Engineer: How does a small helical binder cover a long, oily stretch of helices while accommodating the charged residues along its rim? That is the problem posed by our target, the nucleoside triphosphate pyrophosphohydrolase MazG from Acetobacteraceae.

The target sequence is MPALLRASKIASRAARVGFDWPDVQGVVAKVHEEMEEFAVEMQANDRAKMQDELGDVFFSLASLARRLDLDPEACLRQACDKFTRRFQAVEACLAEEGRSMQDEPVAYLDEVWNRVKKRDG

The starting two-helix minibinder is DKELEAEIKALKKEIEDLLEDIFDLLIKLIILLNSEDPSYEDFEYILEKMFDYLDEIAELAEALEEAKREEAAAQ

The two are predicted to dock like this:
């Protein structure tokens, strides 16, 4: 069973026995909390704790998607497919400009990415 | 009501698109973490974008749950 599908099913079973937030704001707040905790461990450069907290981030996102009747595994699959397609286009755009990914800050790469995303529809 | 059903569908689509954008940023974050010399500024940029998208999801999700309550009350 794919991991995000498993997480979604676990969250659904918990909700059936009363382990769920009264409103969606609590679920979103949990995602925010897990992302903040990941950022703390990233700054501490604790790789084992970063991996644990990244797992919590993924679980909280799957729980949010489930709460909203969305399929988190499908969302990730679509993101992977789009990333693969757009990455090749971004490399091509940078090469035409005489640039490479290694030489540019993420903010500029995100700008090029958004240009490619608009072309991709 | 068809208008309410259309609103729910549109809100779900917007949230789905934002979730896909968050997953895209997570992919980039993981790639950055495994690079030879990751920049703290690059991590901060990605995290701030993820928080911005999450804030948008919070607003849309509240609207979605309200629309679902209205739909349920109409049945």
């Amino acid at each position: 069973m794919p991991a995000l599908l498993r997480a979604s099913k676990i969250a659904s079973r918990a909700a059936r026995v009363g382990f769920d937030w009264p409103d969606v704001q609590g679920v979103v707040a949990k995602v925010h909390e897990e992302m903040e905790e990941f950022a703390v461990e990233m700054q501490a450069n604790d790789r084992a704790k970063m991996q644990d907290e990244l797992g919590d981030v993924f679980f909280s996102l799957a729980s949010l998607a489930r709460r909203l009747d969305l399929d988190p595994e499908a969302c990730l699959r679509q993101a992977c497919d789009k990333f693969t397609r757009r990455f090749q286009a971004v490399e091509a755009c940078l090469a035409e400009e005489g640039r490479s990914m290694q030489d540019e800050p993420v903010a500029y790469l995100d700008e090029v990415w958004n240009r490619v995303k608009k072309r991709d529809g | 009501d068809k208008e309410l059903e259309a609103e729910i569908k549109a809100l779900k689509k917007e949230i789905e698109d934002l979730l896909e954008d968050i997953f895209d940023l997570l992919i980039k974050l993981i790639i950055l973490l495994n690079s030879e010399d990751p920049s703290y500024e690059d991590f901060e940029y990605i995290l701030e974008k993820m928080f911005d998208y999450l804030d948008e999801i919070a607003e849309l999700a509240e609207a979605l749950e309200e629309a679902k309550r209205e739909e349920a009350a109409a049945q």

Analyst: Every structure and binding effect here is a computed estimate that only experiments could confirm.

Engineer: Take E16->M, in the binder's first helix, where the glutamate rests against target L70. Is it a predicted upgrade over the starting design?

Analyst: No, it's a downgrade. The methionine leaves L70 for target C75, and binder L26 loses target V57. A greasier side chain seems to offer little at this edge.

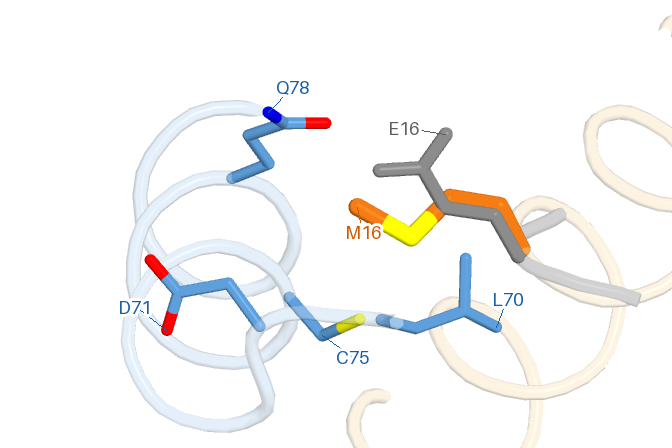
E16->M near target L70 and C75, with the old side chain gray, the new one orange and target residues blue. Dashes in these pictures mark polar contacts in a single prediction; only those that persist from model to model count as bonds in the text.

Engineer: Binder L33, late in that helix, touches target F38 and M50 and makes a backbone hydrogen bond with target R47. Does L33->W cost us any predicted binding?

Analyst: No, binding holds. Tryptophan lies against target R47, M50, Q51 and L54 but gives up F38 and the hydrogen bond, probably an even trade. We keep the starting design.

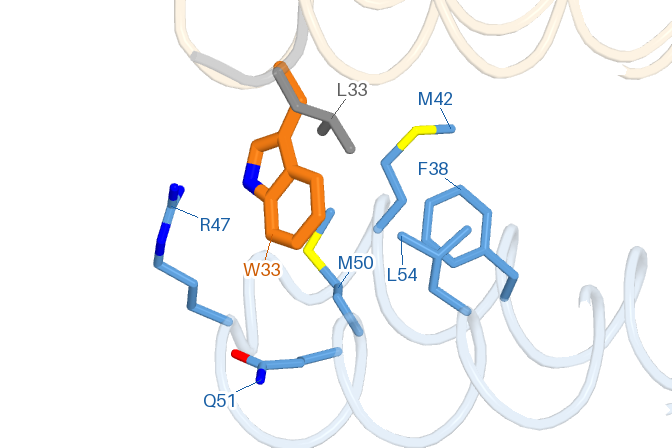
L33->W among target F38, R47, M50, Q51 and L54.

Engineer: Binder A61, in the second helix, nestles against target V24 and L68. Is the A61->P variant predicted to be the better binder?

Analyst: No, it's predicted far worse. Proline retains only V24, and binder I15, L26 and L64 each lose a contact. Lacking a backbone NH, it may distort the helix and disturb distant packing.

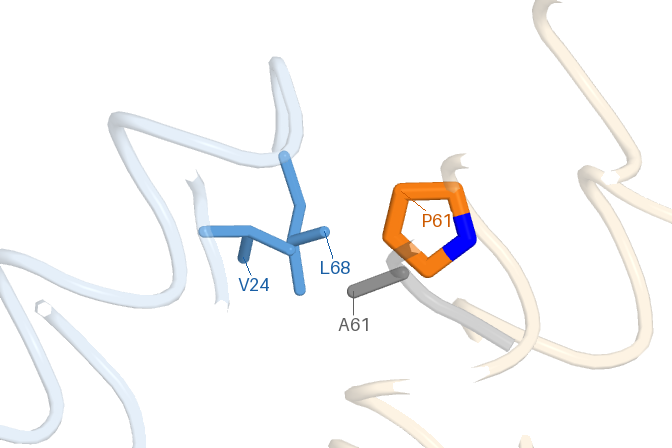
A61->P beside target V24 and L68.

Engineer: Binder F51, midway along the second helix, covers target H32, M35 and E36. Is F51->Y predicted to bind better, worse or the same?

Analyst: About the same. Tyrosine keeps H32 and M35 and lets go of E36. Its hydroxyl finds no hydrogen bond on the target, so it apparently adds nothing.

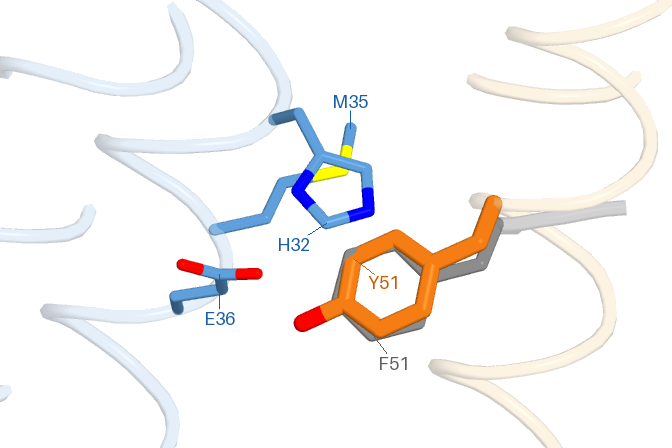
F51->Y with target H32, M35 and E36.

Engineer: Consider A61->M + E62->S. The binder's alanine sits against target V24 and L68, which its glutamate neighbour follows with only a light touch on target V24 and Q25. Is this a predicted upgrade?

Analyst: No, it's a large downgrade. Methionine keeps both partners and serine hydrogen-bonds to Q25, but binder I15, L26 and I30 lose contacts, while binder I27 gains one. The bulkier residue may push the helices out of place, though the two substitutions can't be separated.

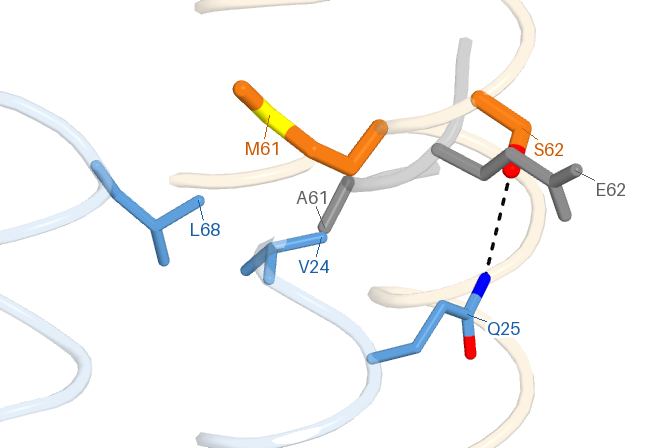
A61->M + E62->S near target V24, Q25 and L68.

Engineer: What about L33->M, replacing the binder leucine that meets target F38, R47 and M50? Does the model show a cost in binding?

Analyst: No, it gains binding. Methionine preserves those contacts, including the backbone hydrogen bond, while binder F43 picks up target M50 and binder L47 picks up target F38. A flexible, unbranched chain may let this hydrophobic cluster settle together. This becomes the working design.

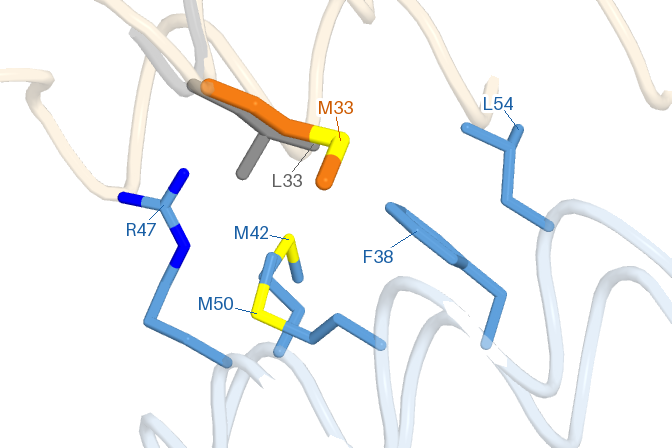
L33->M among target F38, M42, R47 and M50.

Engineer: Binder N34 grazes target R47, and binder F43, early in the second helix, lies against target M42 and M50. Is N34->W + F43->L predicted to be the better binder?

Analyst: No, it's predicted much worse. Tryptophan only skims target R47 and Q51, leucine loses M50, and binder K12, I15 and F23 each shed a contact. A large ring with no pocket to fill may be the trouble, but neither substitution is tested alone.

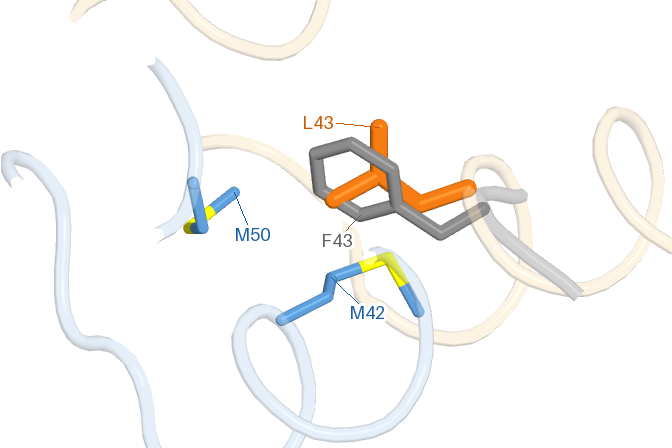
F43->L beside target M42 and M50.

Engineer: In the first helix, binder L19 touches target A65 and C75. In the second, binder Y40 contacts target M42 and hydrogen-bonds to target Q43. Is L19->D + Y40->R expected to bind better, worse or the same?

Analyst: Worse. Aspartate shifts to target L70, and arginine hardly reaches either of the tyrosine's partners. A new salt bridge from binder D24 to target K82 doesn't compensate. Putting charge against a nonpolar patch is a plausible cost, as is losing the ring.

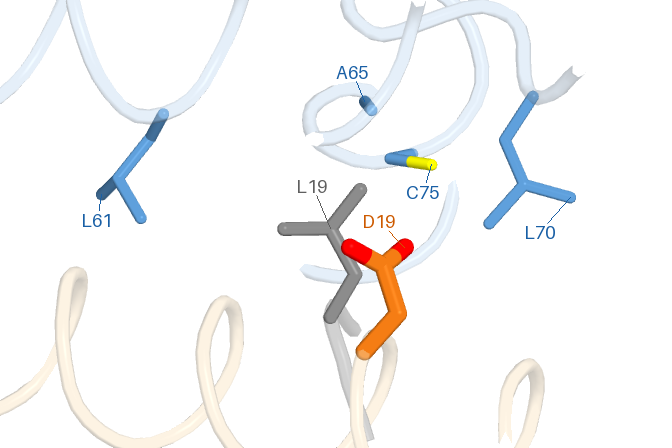
L19->D near target L61, A65, L70 and C75.

Engineer: Binder D24, in the middle of the first helix, leans on target W113, and binder F51 covers target H32, M35 and E36. Is D24->I + F51->R a predicted upgrade over the working design?

Analyst: Yes, it's an upgrade. Isoleucine touches target A79 and K82 as well as W113, while arginine keeps only H32. Binder N34 also gains a hydrogen bond to target R47. Replacing a carboxylate with hydrocarbon beside a tryptophan could explain it, but the gain belongs to the pair. Both join M33 in the working design.

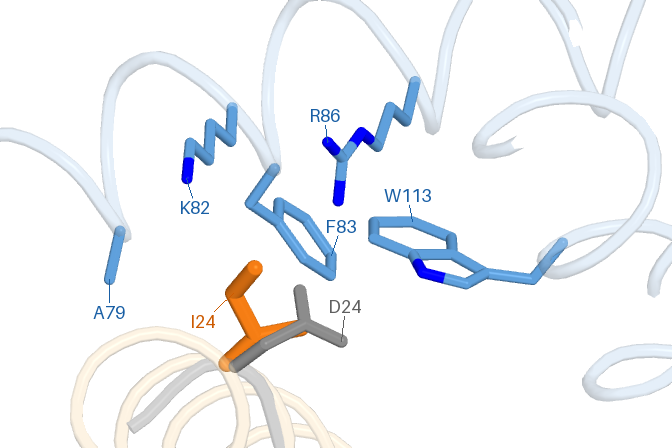
D24->I among target A79, K82, F83 and W113.

Engineer: Binder E20 touches target C75 and Q78 and forms a salt bridge with target K82. Binder E70 has no lasting contact with the target. Does E20->Q + E70->A cost any predicted binding?

Analyst: No, binding holds. Glutamine stays against C75 and hydrogen-bonds to Q78 and K82, perhaps making up for the salt bridge. The alanine stays off the interface. We carry neither forward.

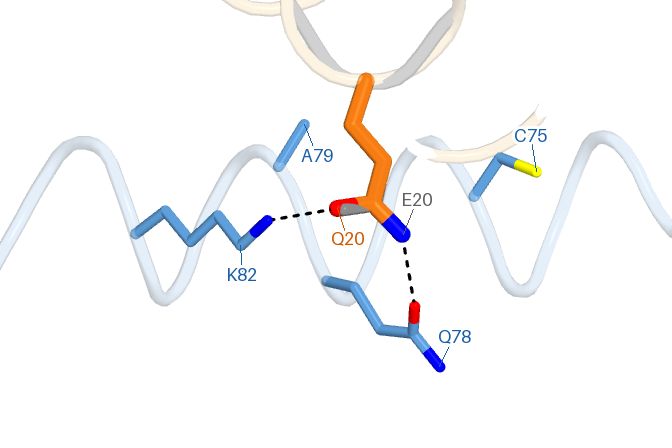
E20->Q with target C75, Q78 and K82.

Engineer: And E20->Q alone, at that same salt bridge to target K82? Is it predicted to be the better binder?

Analyst: No, it's predicted comparable. The same two hydrogen bonds form, suggesting that a neutral polar partner serves this rim as well as a charged one. The working design keeps E20.

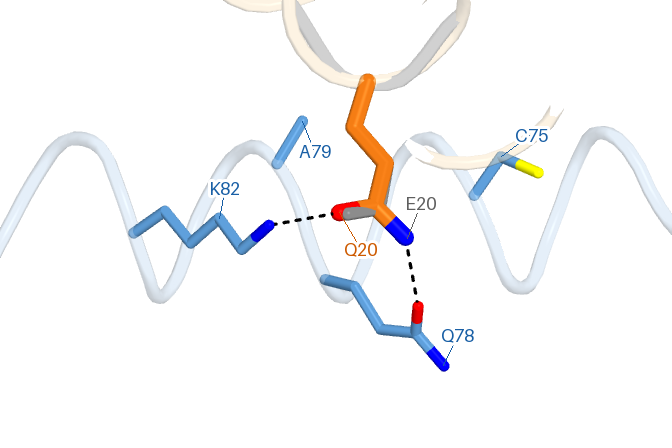
E20->Q on its own, near target C75, Q78 and K82.

Engineer: Binder F23 sits among target L4, F58, L61, C75 and L76. On the second helix, binder L54 meets target V31, H32 and M35. Is F23->Y + L54->Q predicted better, worse or the same?

Analyst: Worse. Both keep their partners, tyrosine adding target A79 and glutamine a hydrogen bond to H32, but binder R51 and D55 lose their hold on that histidine. Each substitution puts a polar group in oily surroundings, and shedding its water may cost more than the new contacts repay.

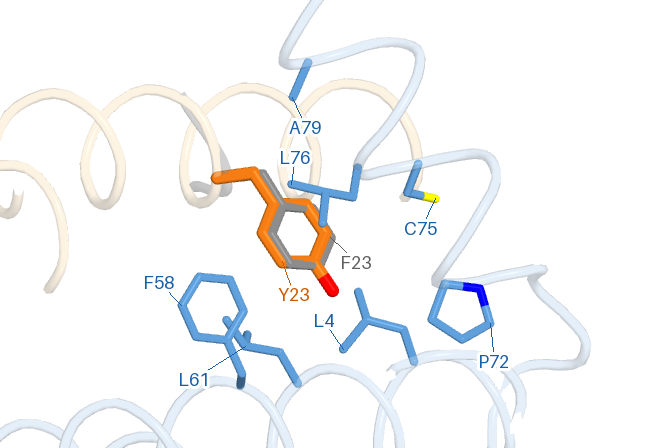
F23->Y among target L4, F58, L61, C75, L76 and A79.

Engineer: In the working design, binder K12 only brushes the target's L68, D69 and L70, and binder E65 rests on target V24. Is K12->F + E65->D a predicted upgrade?

Analyst: No, it's a sideways move. Phenylalanine settles against D69 and L70, but binder I15 loses L70 and the shorter aspartate lets go of V24. These peripheral gains and losses may cancel.

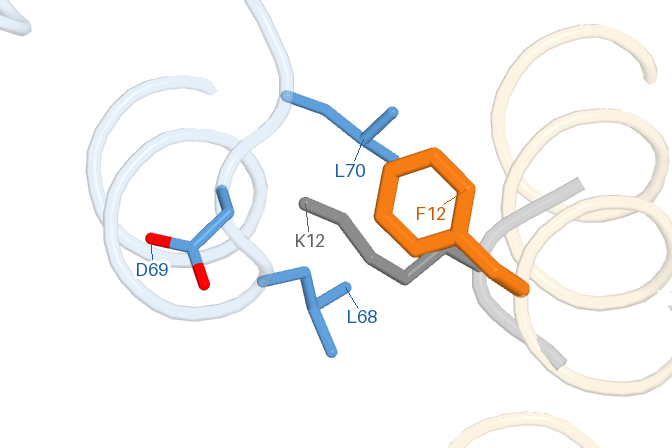
K12->F near target L68, D69 and L70.

Engineer: Binder D17 scarcely reaches target K82, while binder I24 touches target A79, K82 and W113. Does D17->E + I24->V cost us anything in the predictions?

Analyst: No, binding holds. Glutamate makes no steady contact, and valine loses K82 but keeps A79 and W113. A smaller branched hydrophobe seems sufficient there, though the working design retains isoleucine.

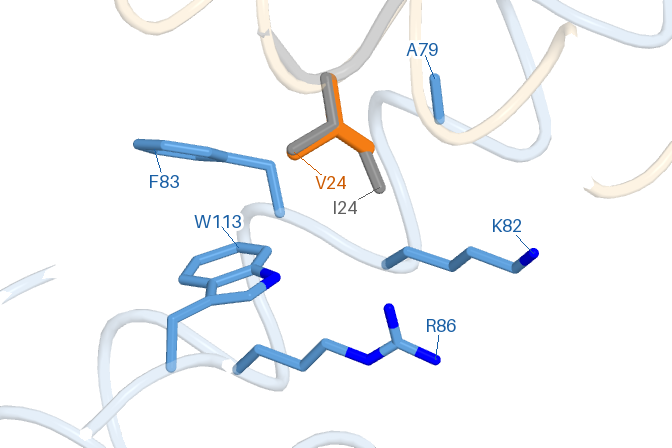
I24->V among target A79, K82 and W113.

Engineer: Binder F43 now spans target F38, M42 and M50, and binder A74 lies away from the interface. Is F43->M + A74->S predicted to be the better binder?

Analyst: No, it's predicted comparable, so we keep neither. Methionine holds only M42, and serine makes no steady contact. The contacts don't explain why the lost packing goes unpunished.

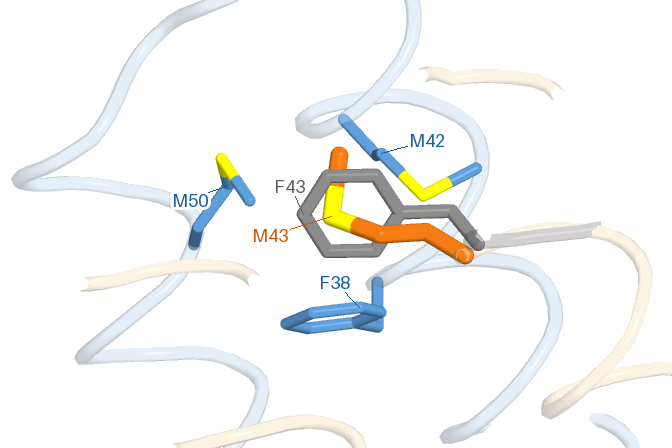
F43->M beside target F38, M42 and M50.

Engineer: Binder L26, in the first helix, fits against target V57 and F58. Is L26->F expected to bind better, worse or the same?

Analyst: Worse. The ring adds target L54, and salt bridges appear elsewhere, but binder I30 loses target L54 and F58, and binder M33 loses target F38. The larger side chain seems to gain its contact by crowding out its neighbours.

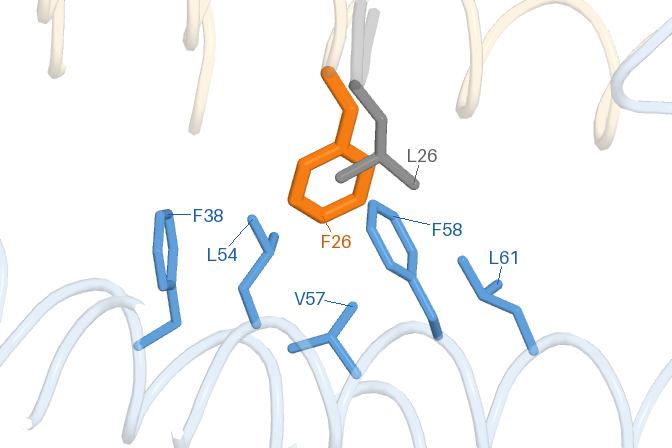
L26->F among target F38, L54, V57 and F58.

Engineer: Binder L29, one turn along, touches target F38, and binder E62 grazes target Q25. Is L29->F + E62->T a predicted upgrade?

Analyst: No, it's a downgrade. Phenylalanine adds target M42 and threonine hydrogen-bonds to Q25, yet binder I30 loses target F58, M33 loses target F38 and N34 loses its bond to target R47. Crowding is again plausible, though the threonine may share the blame.

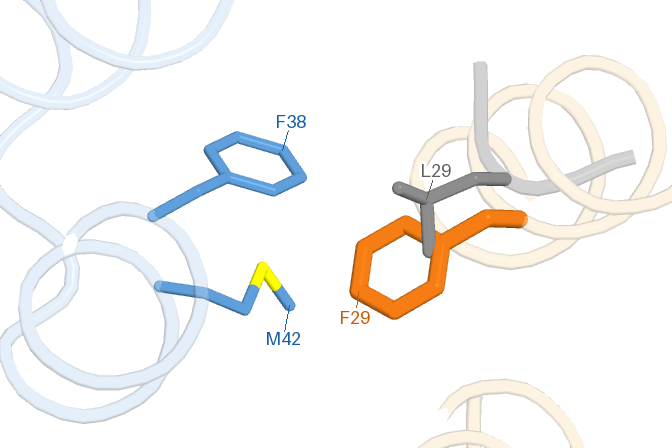
L29->F beside target F38 and M42.

Engineer: Which design comes out best overall?

Analyst: The one carrying D24->I + L33->M + F51->R. It is predicted to bind better than the start, with a confidently modelled interface.

Its sequence is DKELEAEIKALKKEIEDLLEDIFILLIKLIILMNSEDPSYEDFEYILEKMRDYLDEIAELAEALEEAKREEAAAQ

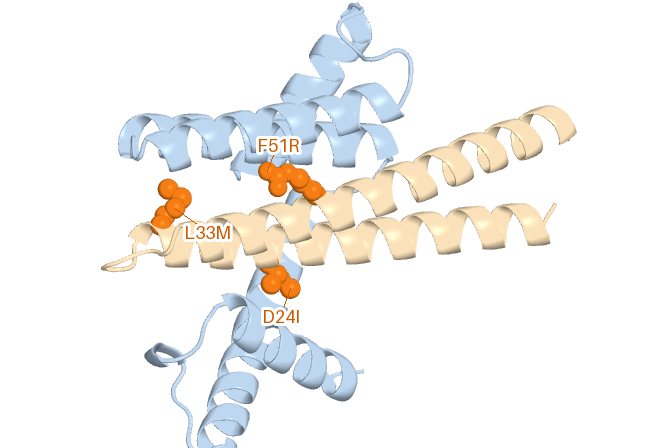
The final complex, with the target pale blue, the binder pale orange and the side chains changed from the start as orange spheres.

Engineer: So what does this target want from a binder?

Analyst: The predictions favor a continuous, closely fitted hydrophobic face. On the binder's first helix, L19, F23, L26, I27, L29 and I30 carry it, with F23 in the pocket around target F58 and L61. Position 33 does best with flexible methionine beside target F38 and M50. A branched hydrophobe suits position 24 against target W113, although its gain comes paired with arginine at 51.

On the binder's second helix, they favor keeping Y40 by target Q43, nonpolar L54 by target V31 and M35, and small A61 by target V24. Binder position 20 accepts glutamate or glutamine facing target K82, and position 51 needs no aromatic ring.

They argue against proline or bulk at binder position 61, aromatic rings at 26, 29 and 34, and polar groups at 19, 23 and 54, though most of that evidence comes from paired substitutions. An added contact tends not to help when neighbouring residues lose theirs.